# Stepwise mutation of a minibinder against ZapA

The target was cell division protein ZapA from Clostridia.

Target sequence: MEKNKVKVTIAGVDYALTTEETPEYTTMLAAEIDEKMKELRAVNPFISTNQAAVLIALDYANSAKKAEQSADNLRAQIKDYLEDASQSKSERDFYKREIDRLKTEQKAGAAQINLFSSEKEPDSAK

Starting minibinder sequence: SSGSLSDMSLEELIKLIKRNTYLAIAVLGIVAANDVRDAGGSEDEVNDTLNKALDFAHEVPKKI

Predicted complex (target, then binder):
């Protein structure tokens, strides 16, 4: 297995991590969590590590949820744009074919008129 | 602090979703590992609990 073993310290407690992420990335995340622990303790010095961890997890989950809602809104806008573009293309293609059809009918009608013109009035004498 | 969510591209939003989902699970894994330690678990059992949670945390963002 190509997993990295990384030791980090969070809120004064050491953890031995085994992860596919690089040691540098893992250390950076541990430092971010540790900083959030410090911020919570500055506001509530009596908060336990587990209480702080739950609040930090909720904060991360809330931020992820709000970002998901924003991404869904943006995806919906992109989908609407693509549908409008596709509909516009379909309309242009339809009208192009219709114009070509009408041009073909106009040529056929003109050729038929010329045929009638060259037929002379029938000698109804007969 | 990061900028407003309304200023972020779709790519930036997906990265934020994946990162924060991983971190939320990882932090709760730390709680679980500490609970094992408090219950008398060995250091091997504590680390195993945490690393299993991190394996799960690593896989969840891939499904986003």
């Amino acid at each position: 297995m190509e997993k990295n073993k990384v030791k980090v310290t969070i809120a004064g407690v050491d953890y031995a991590l085994t992860t596919e992420e690089t040691p540098e990335y893992t250390t950076m995340l541990a430092a971010e969590i540790d900083e959030k622990m410090k911020e919570l303790r500055a506001v509530n010095p009596f908060i336990s590590t587990n209480q702080a961890a739950v609040l930090i997890a909720l904060d991360y989950a809330n931020s992820a949820k709000k970002a998901e809602q924003s991404a869904d809104n943006l995806r919906a806008q992109i989908k609407d744009y693509l549908e409008d573009a596709s509909q516009s293309k379909s309309e242009r293609d339809f009208y192009k074919r219709e114009i070509d059809r009408l041009k073909t009918e106009q040529k056929a009608g003109a050729a038929q008129i010329n045929l009638f013109s060259s037929e002379k009035e029938p000698d109804s004498a007969k | 602090s990061s900028g407003s969510l309304s200023d972020m591209s779709l790519e930036e939003l997906i990265k934020l979703i994946k990162r924060n989902t991983y971190l939320a699970i990882a932090v709760l894994g730390i709680v679980a590992a500490n609970d094992v330690r408090d219950a008398g678990g060995s250091e091997d059992e504590v680390n195993d609990t945490l690393n299993k949670a991190l394996d799960f945390a690593h896989e969840v963002p891939k499904k986003i």

All structures and binding effects here were predicted by a model, so experiments might show something different.

## Step 1: R37F

R37F, in the binder's first helix, scored level with the starting design and was not kept. Arg37 had only grazed the target's Val13 and Asp14, and phenylalanine found no lasting partner for its ring. Binder Ile30 shifted from target Tyr15 to Ile10.

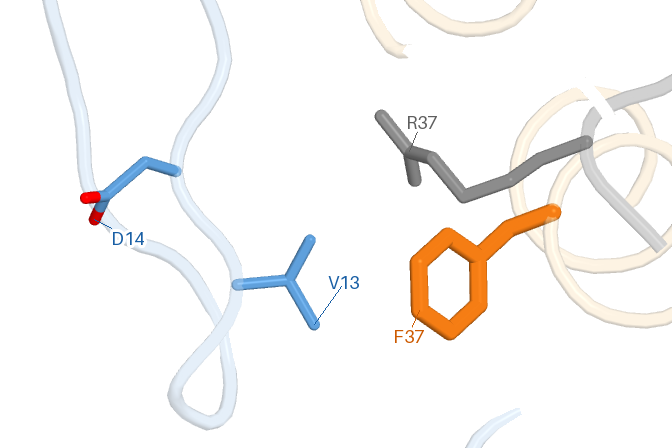
R37F beside target Val13 and Asp14, with the old side chain gray, the new one orange and target residues blue. Throughout, dashed lines are the polar contacts of just the one model drawn; the discussion ignores those that don't recur across predictions.

## Step 2: L10R

The calculation disfavored L10R, in the first helix, and the starting design stayed. Leu10 had rested against target Ala71 and Arg75, whereas arginine merely brushed target Leu74. Losing hydrophobic packing and placing a positive charge near Arg75 probably explained the drop.

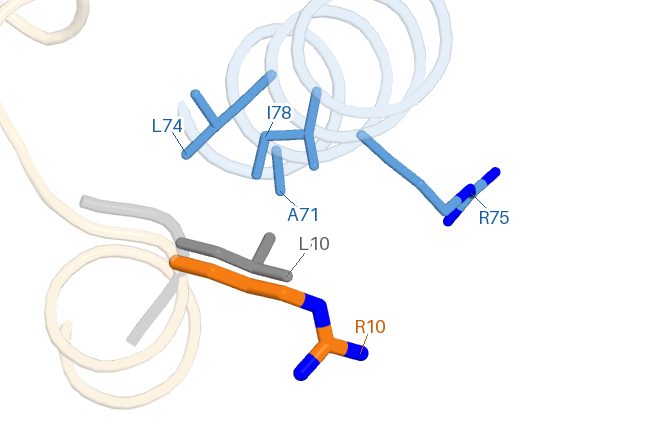
L10R with target Ala71, Leu74, Arg75 and Ile78.

## Step 3: V27A

V27A, in the first helix, scored above the start and became the best design so far. Valine had touched target Ile33, Ala53, Ala57 and Tyr60; alanine kept only Ala57. However, binder Ala24 now reached target Tyr60 and Ala61, and binder Tyr22 reached target Glu21. The smaller side chain may have let the helix settle closer, outweighing the loss of binder Asn20's hydrogen bond to target Ser63 and binder Ile30's contact with target Tyr15.

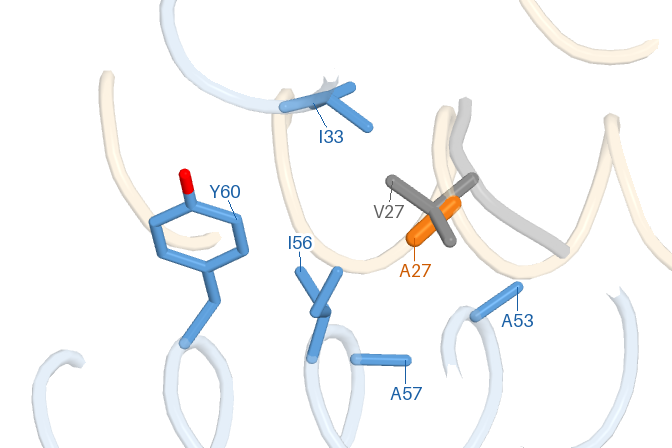
V27A among target Ile33, Ala53, Ile56, Ala57 and Tyr60.

## Step 4: N47D

N47D, in the second helix, left predicted binding about unchanged and was set aside. Both side chains lay against target Ala16 and hydrogen-bonded to its backbone. Aspartate and binder Val46 also met target Tyr15, without evident benefit.

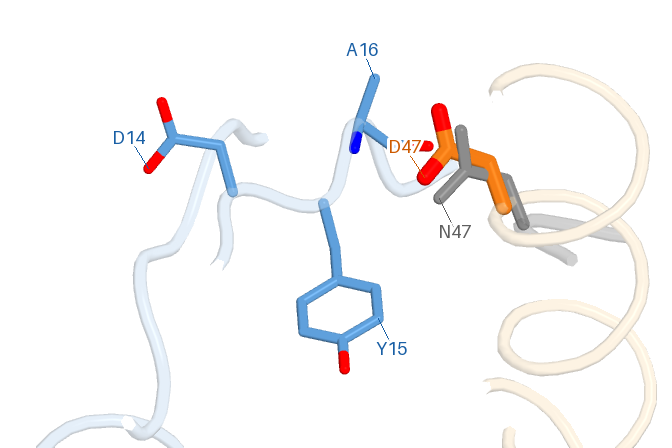
N47D beside target Asp14, Tyr15 and Ala16.

## Step 5: I17T

With I17T, in the first helix, the binder roughly tied the best design so far, which was retained. Isoleucine had contacted target Ala67 and Glu68. Threonine kept only Glu68 but added a hydrogen bond to its backbone, perhaps offsetting the lost packing. Binder Arg19 also gained contact with target Leu29.

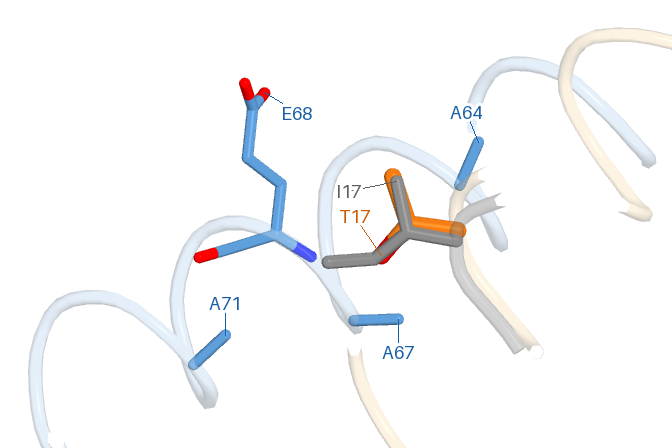
I17T with target Ala64, Ala67, Glu68 and Ala71.

## Step 6: E59D

The calculation was indifferent to E59D, in the second helix, and it was dropped. The shorter side chain still left a negative charge near target Glu20. Binder Asn51 lost a hydrogen bond to the backbone of target Ala16 at no apparent cost.

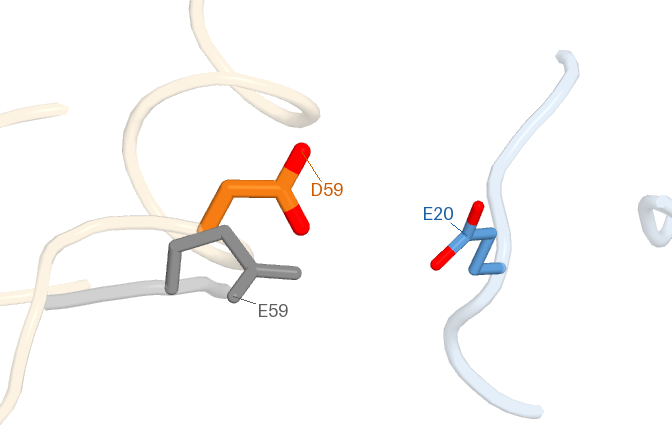
E59D near target Glu20.

## Step 7: L10D and H58Y

Combining L10D in the first helix with H58Y in the second was predicted to impair binding severely, and neither was kept. Leu10 had packed against target Ala71 and Arg75, while His58 had hydrogen-bonded to target Glu20 and Glu21. The mutant could not be placed reliably, so its contacts were unknown. A charge at a packing site or a bulkier ring beside the glutamates could have been responsible.

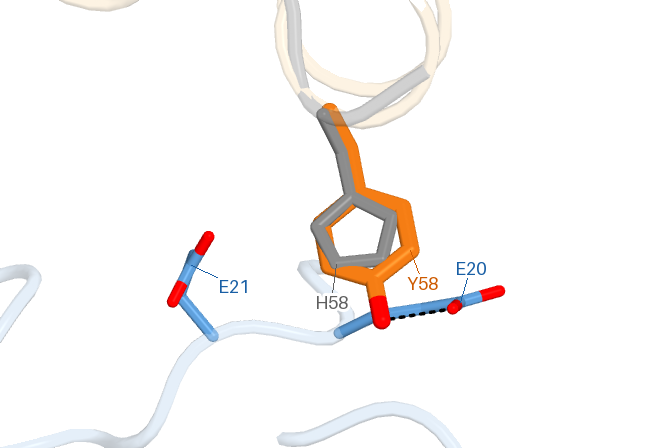
H58Y with target Glu20 and Glu21.

## Step 8: L10R and L50I

L10R with L50I scored below the best design so far and was discarded. In the second helix, Ile50 preserved leucine's contacts with target Tyr15 and Leu17. Arg10 gave up packing against target Ala71 and Arg75 and brought its own positive charge close to the latter. Since L10R alone had been disfavored in step 2, it was the likelier cause.

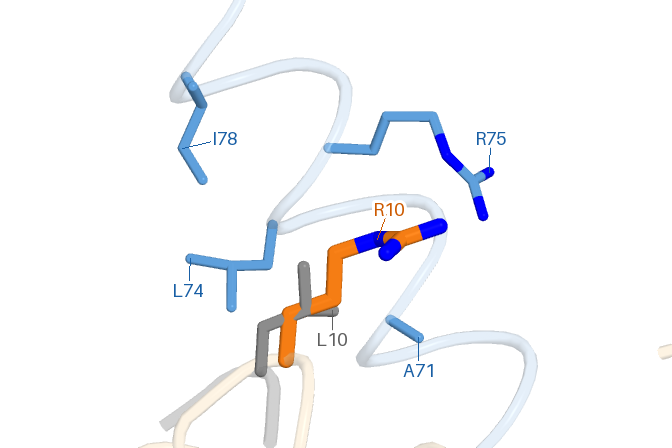
L10R near target Ala71, Leu74, Arg75 and Ile78.

## Step 9: R19K

R19K, in the first helix, was predicted to improve binding and was carried forward with V27A. Lysine preserved arginine's salt bridge to target Glu32 and added packing against target Leu29, while binder Ile30 reached target Ile33. The slimmer lysine may have fitted better along the hydrophobic surface while still pairing its charge.

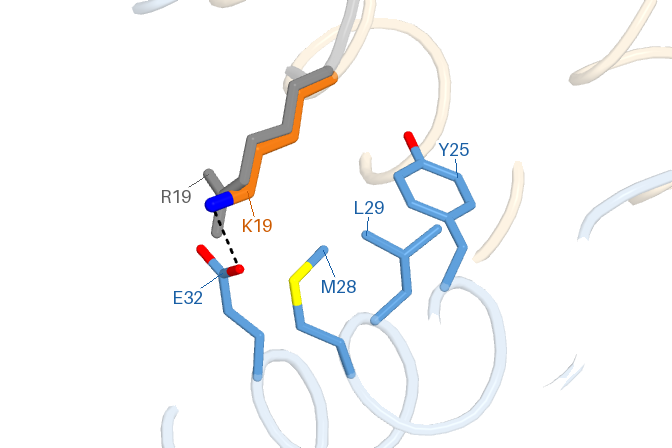
R19K with target Tyr25, Met28, Leu29 and Glu32.

## Step 10: N20S and H58S

Together, N20S and H58S made little difference to the prediction and were not adopted. In the first helix, Ser20 lay against target Ser63 and Ala64, where asparagine had met Tyr60 and Ala64. Ser58 lost histidine's hydrogen bonds to target Glu20 and Glu21, and binder Tyr22 also lost Glu21. Binder Glu59 no longer sat near target Glu20, so reduced repulsion might have compensated.

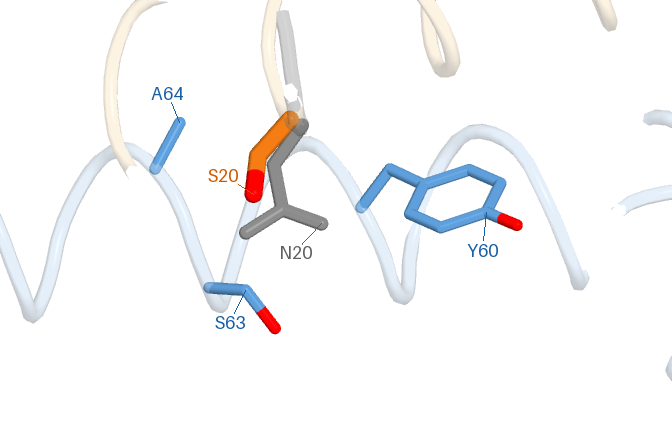
N20S beside target Tyr60, Ser63 and Ala64.

## Step 11: L23I and D35N

L23I and D35N, both in the first helix, were favored by the calculation and joined the best design so far. Ile23 kept leucine's contacts with target Leu29, Ile33 and Tyr60 and added Glu32. Asn35 hydrogen-bonded to target Asn50 as aspartate had, but without the charge.

Binder Asn20 regained its hydrogen bond to target Ser63, and binder Ala27 reached target Ala53 and Ile56, although binder Ile30 lost target Ile33. The helix seemed better seated, but neither mutation could be credited separately.

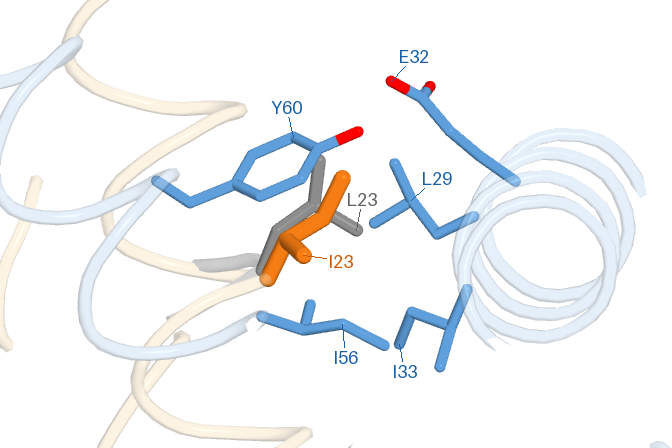
L23I among target Leu29, Glu32, Ile33, Ile56 and Tyr60.

## Step 12: S2D

S2D, in the binder's N-terminal loop, scored on a par with the best design so far and was left out. Neither serine nor aspartate held a persistent contact with the target, which likely explained the indifference.

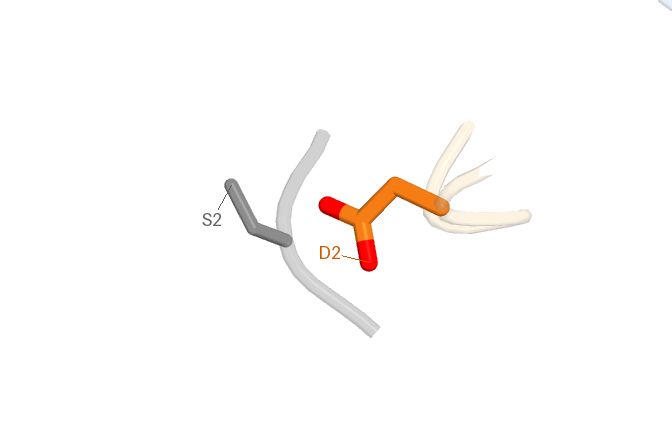
S2D, with the old binder laid onto the new pose and no target residue close enough to draw.

## Step 13: N47D

N47D, repeated on the updated binder, was again neutral in the calculation and was not kept. Aspartate retained the packing and backbone hydrogen bond at target Ala16 and added target Tyr15. Either side chain could presumably supply an oxygen to accept that bond.

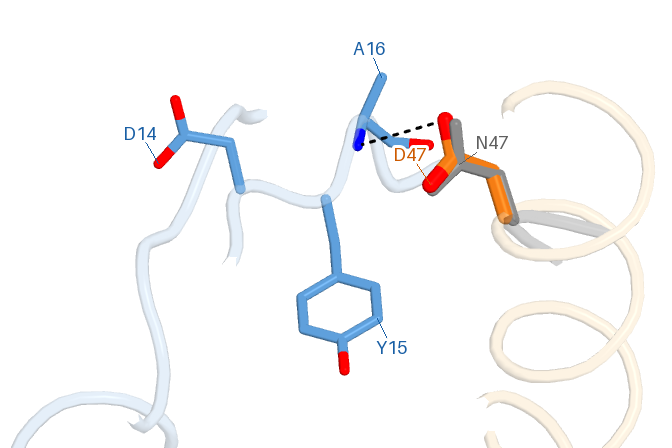
N47D with target Asp14, Tyr15 and Ala16.

## Step 14: N51Y

The second-helix mutation N51Y was predicted to impair binding and was rejected. Asn51 had fitted against target Leu17 and Thr18, hydrogen-bonding to the Thr18 backbone. Tyrosine touched target Lys3 and Thr18 but lacked that bond. Binder Asn47 also lost its bond to the target's Ala16 backbone, and binder Asp55 came near the like-charged target Glu20. The large ring probably disturbed the polar fit along this strand.

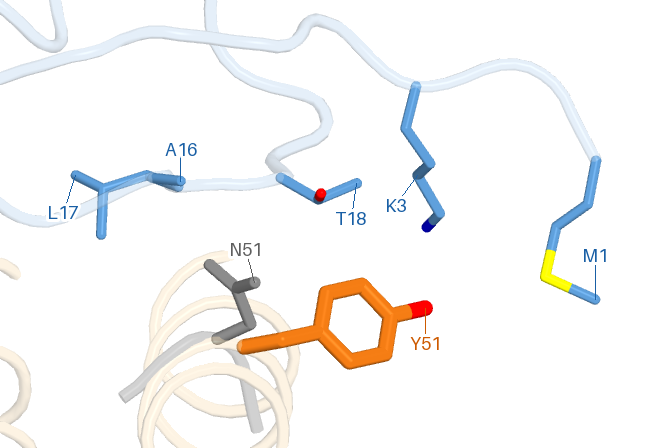
N51Y with target Lys3, Ala16, Leu17 and Thr18.

## Step 15: N20Y and A26R

The first-helix pair N20Y and A26R scored far below the best design so far and was discarded. Asn20 had nestled against target Tyr60 and Ala64 and hydrogen-bonded to Ser63, while Ala26 had only skimmed target Ile33. The model gave no trustworthy arrangement for the mutant complex. Crowding by either larger side chain was plausible, but no contacts were available to confirm it.

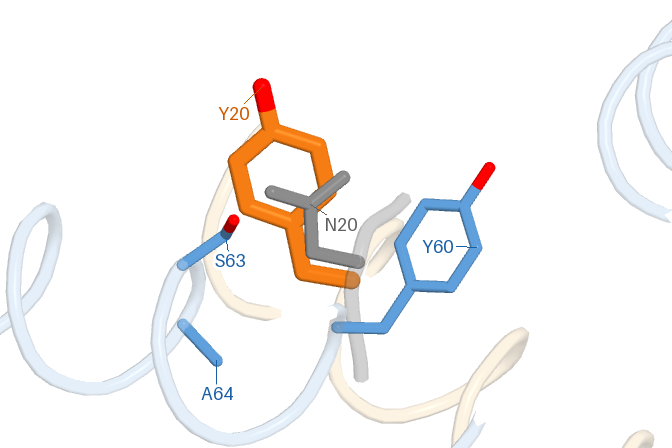
N20Y beside target Tyr60, Ser63 and Ala64.

## Step 16: E59R

E59R, in the second helix, was neither favored nor disfavored and was not carried forward. Arginine replaced a like-charge approach to target Glu20 with a salt bridge, so the contacts did not explain the flat result. As E59D had also been neutral, this position probably contributed little.

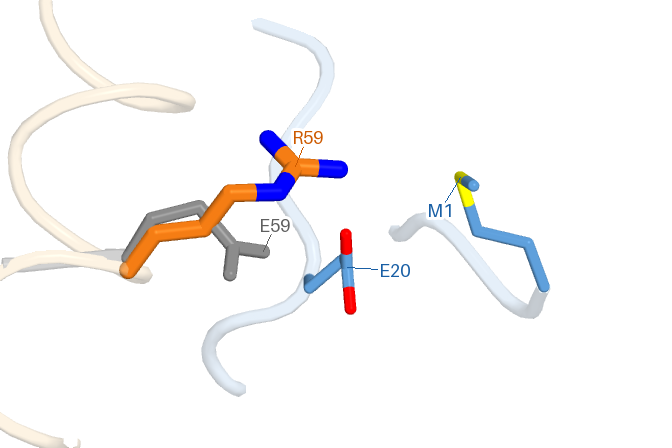
E59R near target Met1 and Glu20.

## The final design

The best design overall carried V27A, R19K, L23I and D35N. It scored far above the start, and its interface was predicted with confidence.

Final sequence: SSGSLSDMSLEELIKLIKKNTYIAIAALGIVAANNVRDAGGSEDEVNDTLNKALDFAHEVPKKI

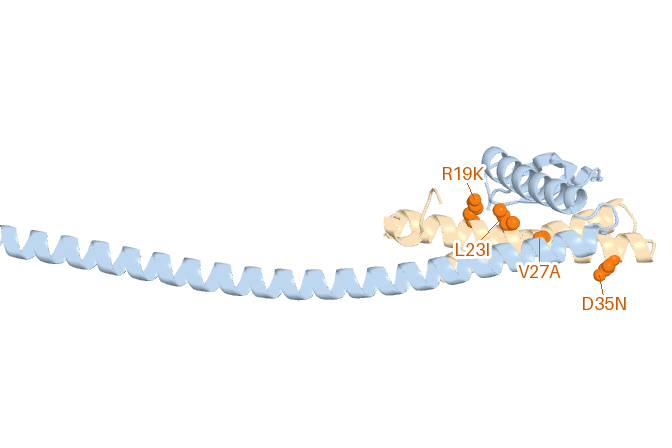
The final complex, with the target pale blue, the binder pale orange and side chains that differ from the start as orange spheres.

## What the predictions favored against ZapA

The predictions favored a first helix fitted closely against the target's helices. This meant a small alanine at binder position 27, facing target Ala53, Ile56 and Ala57, and a lysine at 19 that combined a salt bridge to target Glu32 with packing against Leu29. Branched, hydrophobic Ile23 and neutral, hydrogen-bonding Asn35 were favored as a pair. At position 10, leucine was preferred beside target Ala71, Leu74 and Arg75.

On the second helix, the preferred designs kept compact polar side chains at 47 and 51, bonded to the target backbone at Ala16 and Thr18. Binder Leu50 and Leu54 supplied hydrophobic packing around target Leu17, though neither was varied alone.

The calculations argued against a charged residue at binder position 10, a bulky ring at 51, and enlarging 20 and 26 together. The mutations tried at 2, 17, 37, 47 and 59 brought no predicted gain, even when they added a hydrogen bond or salt bridge.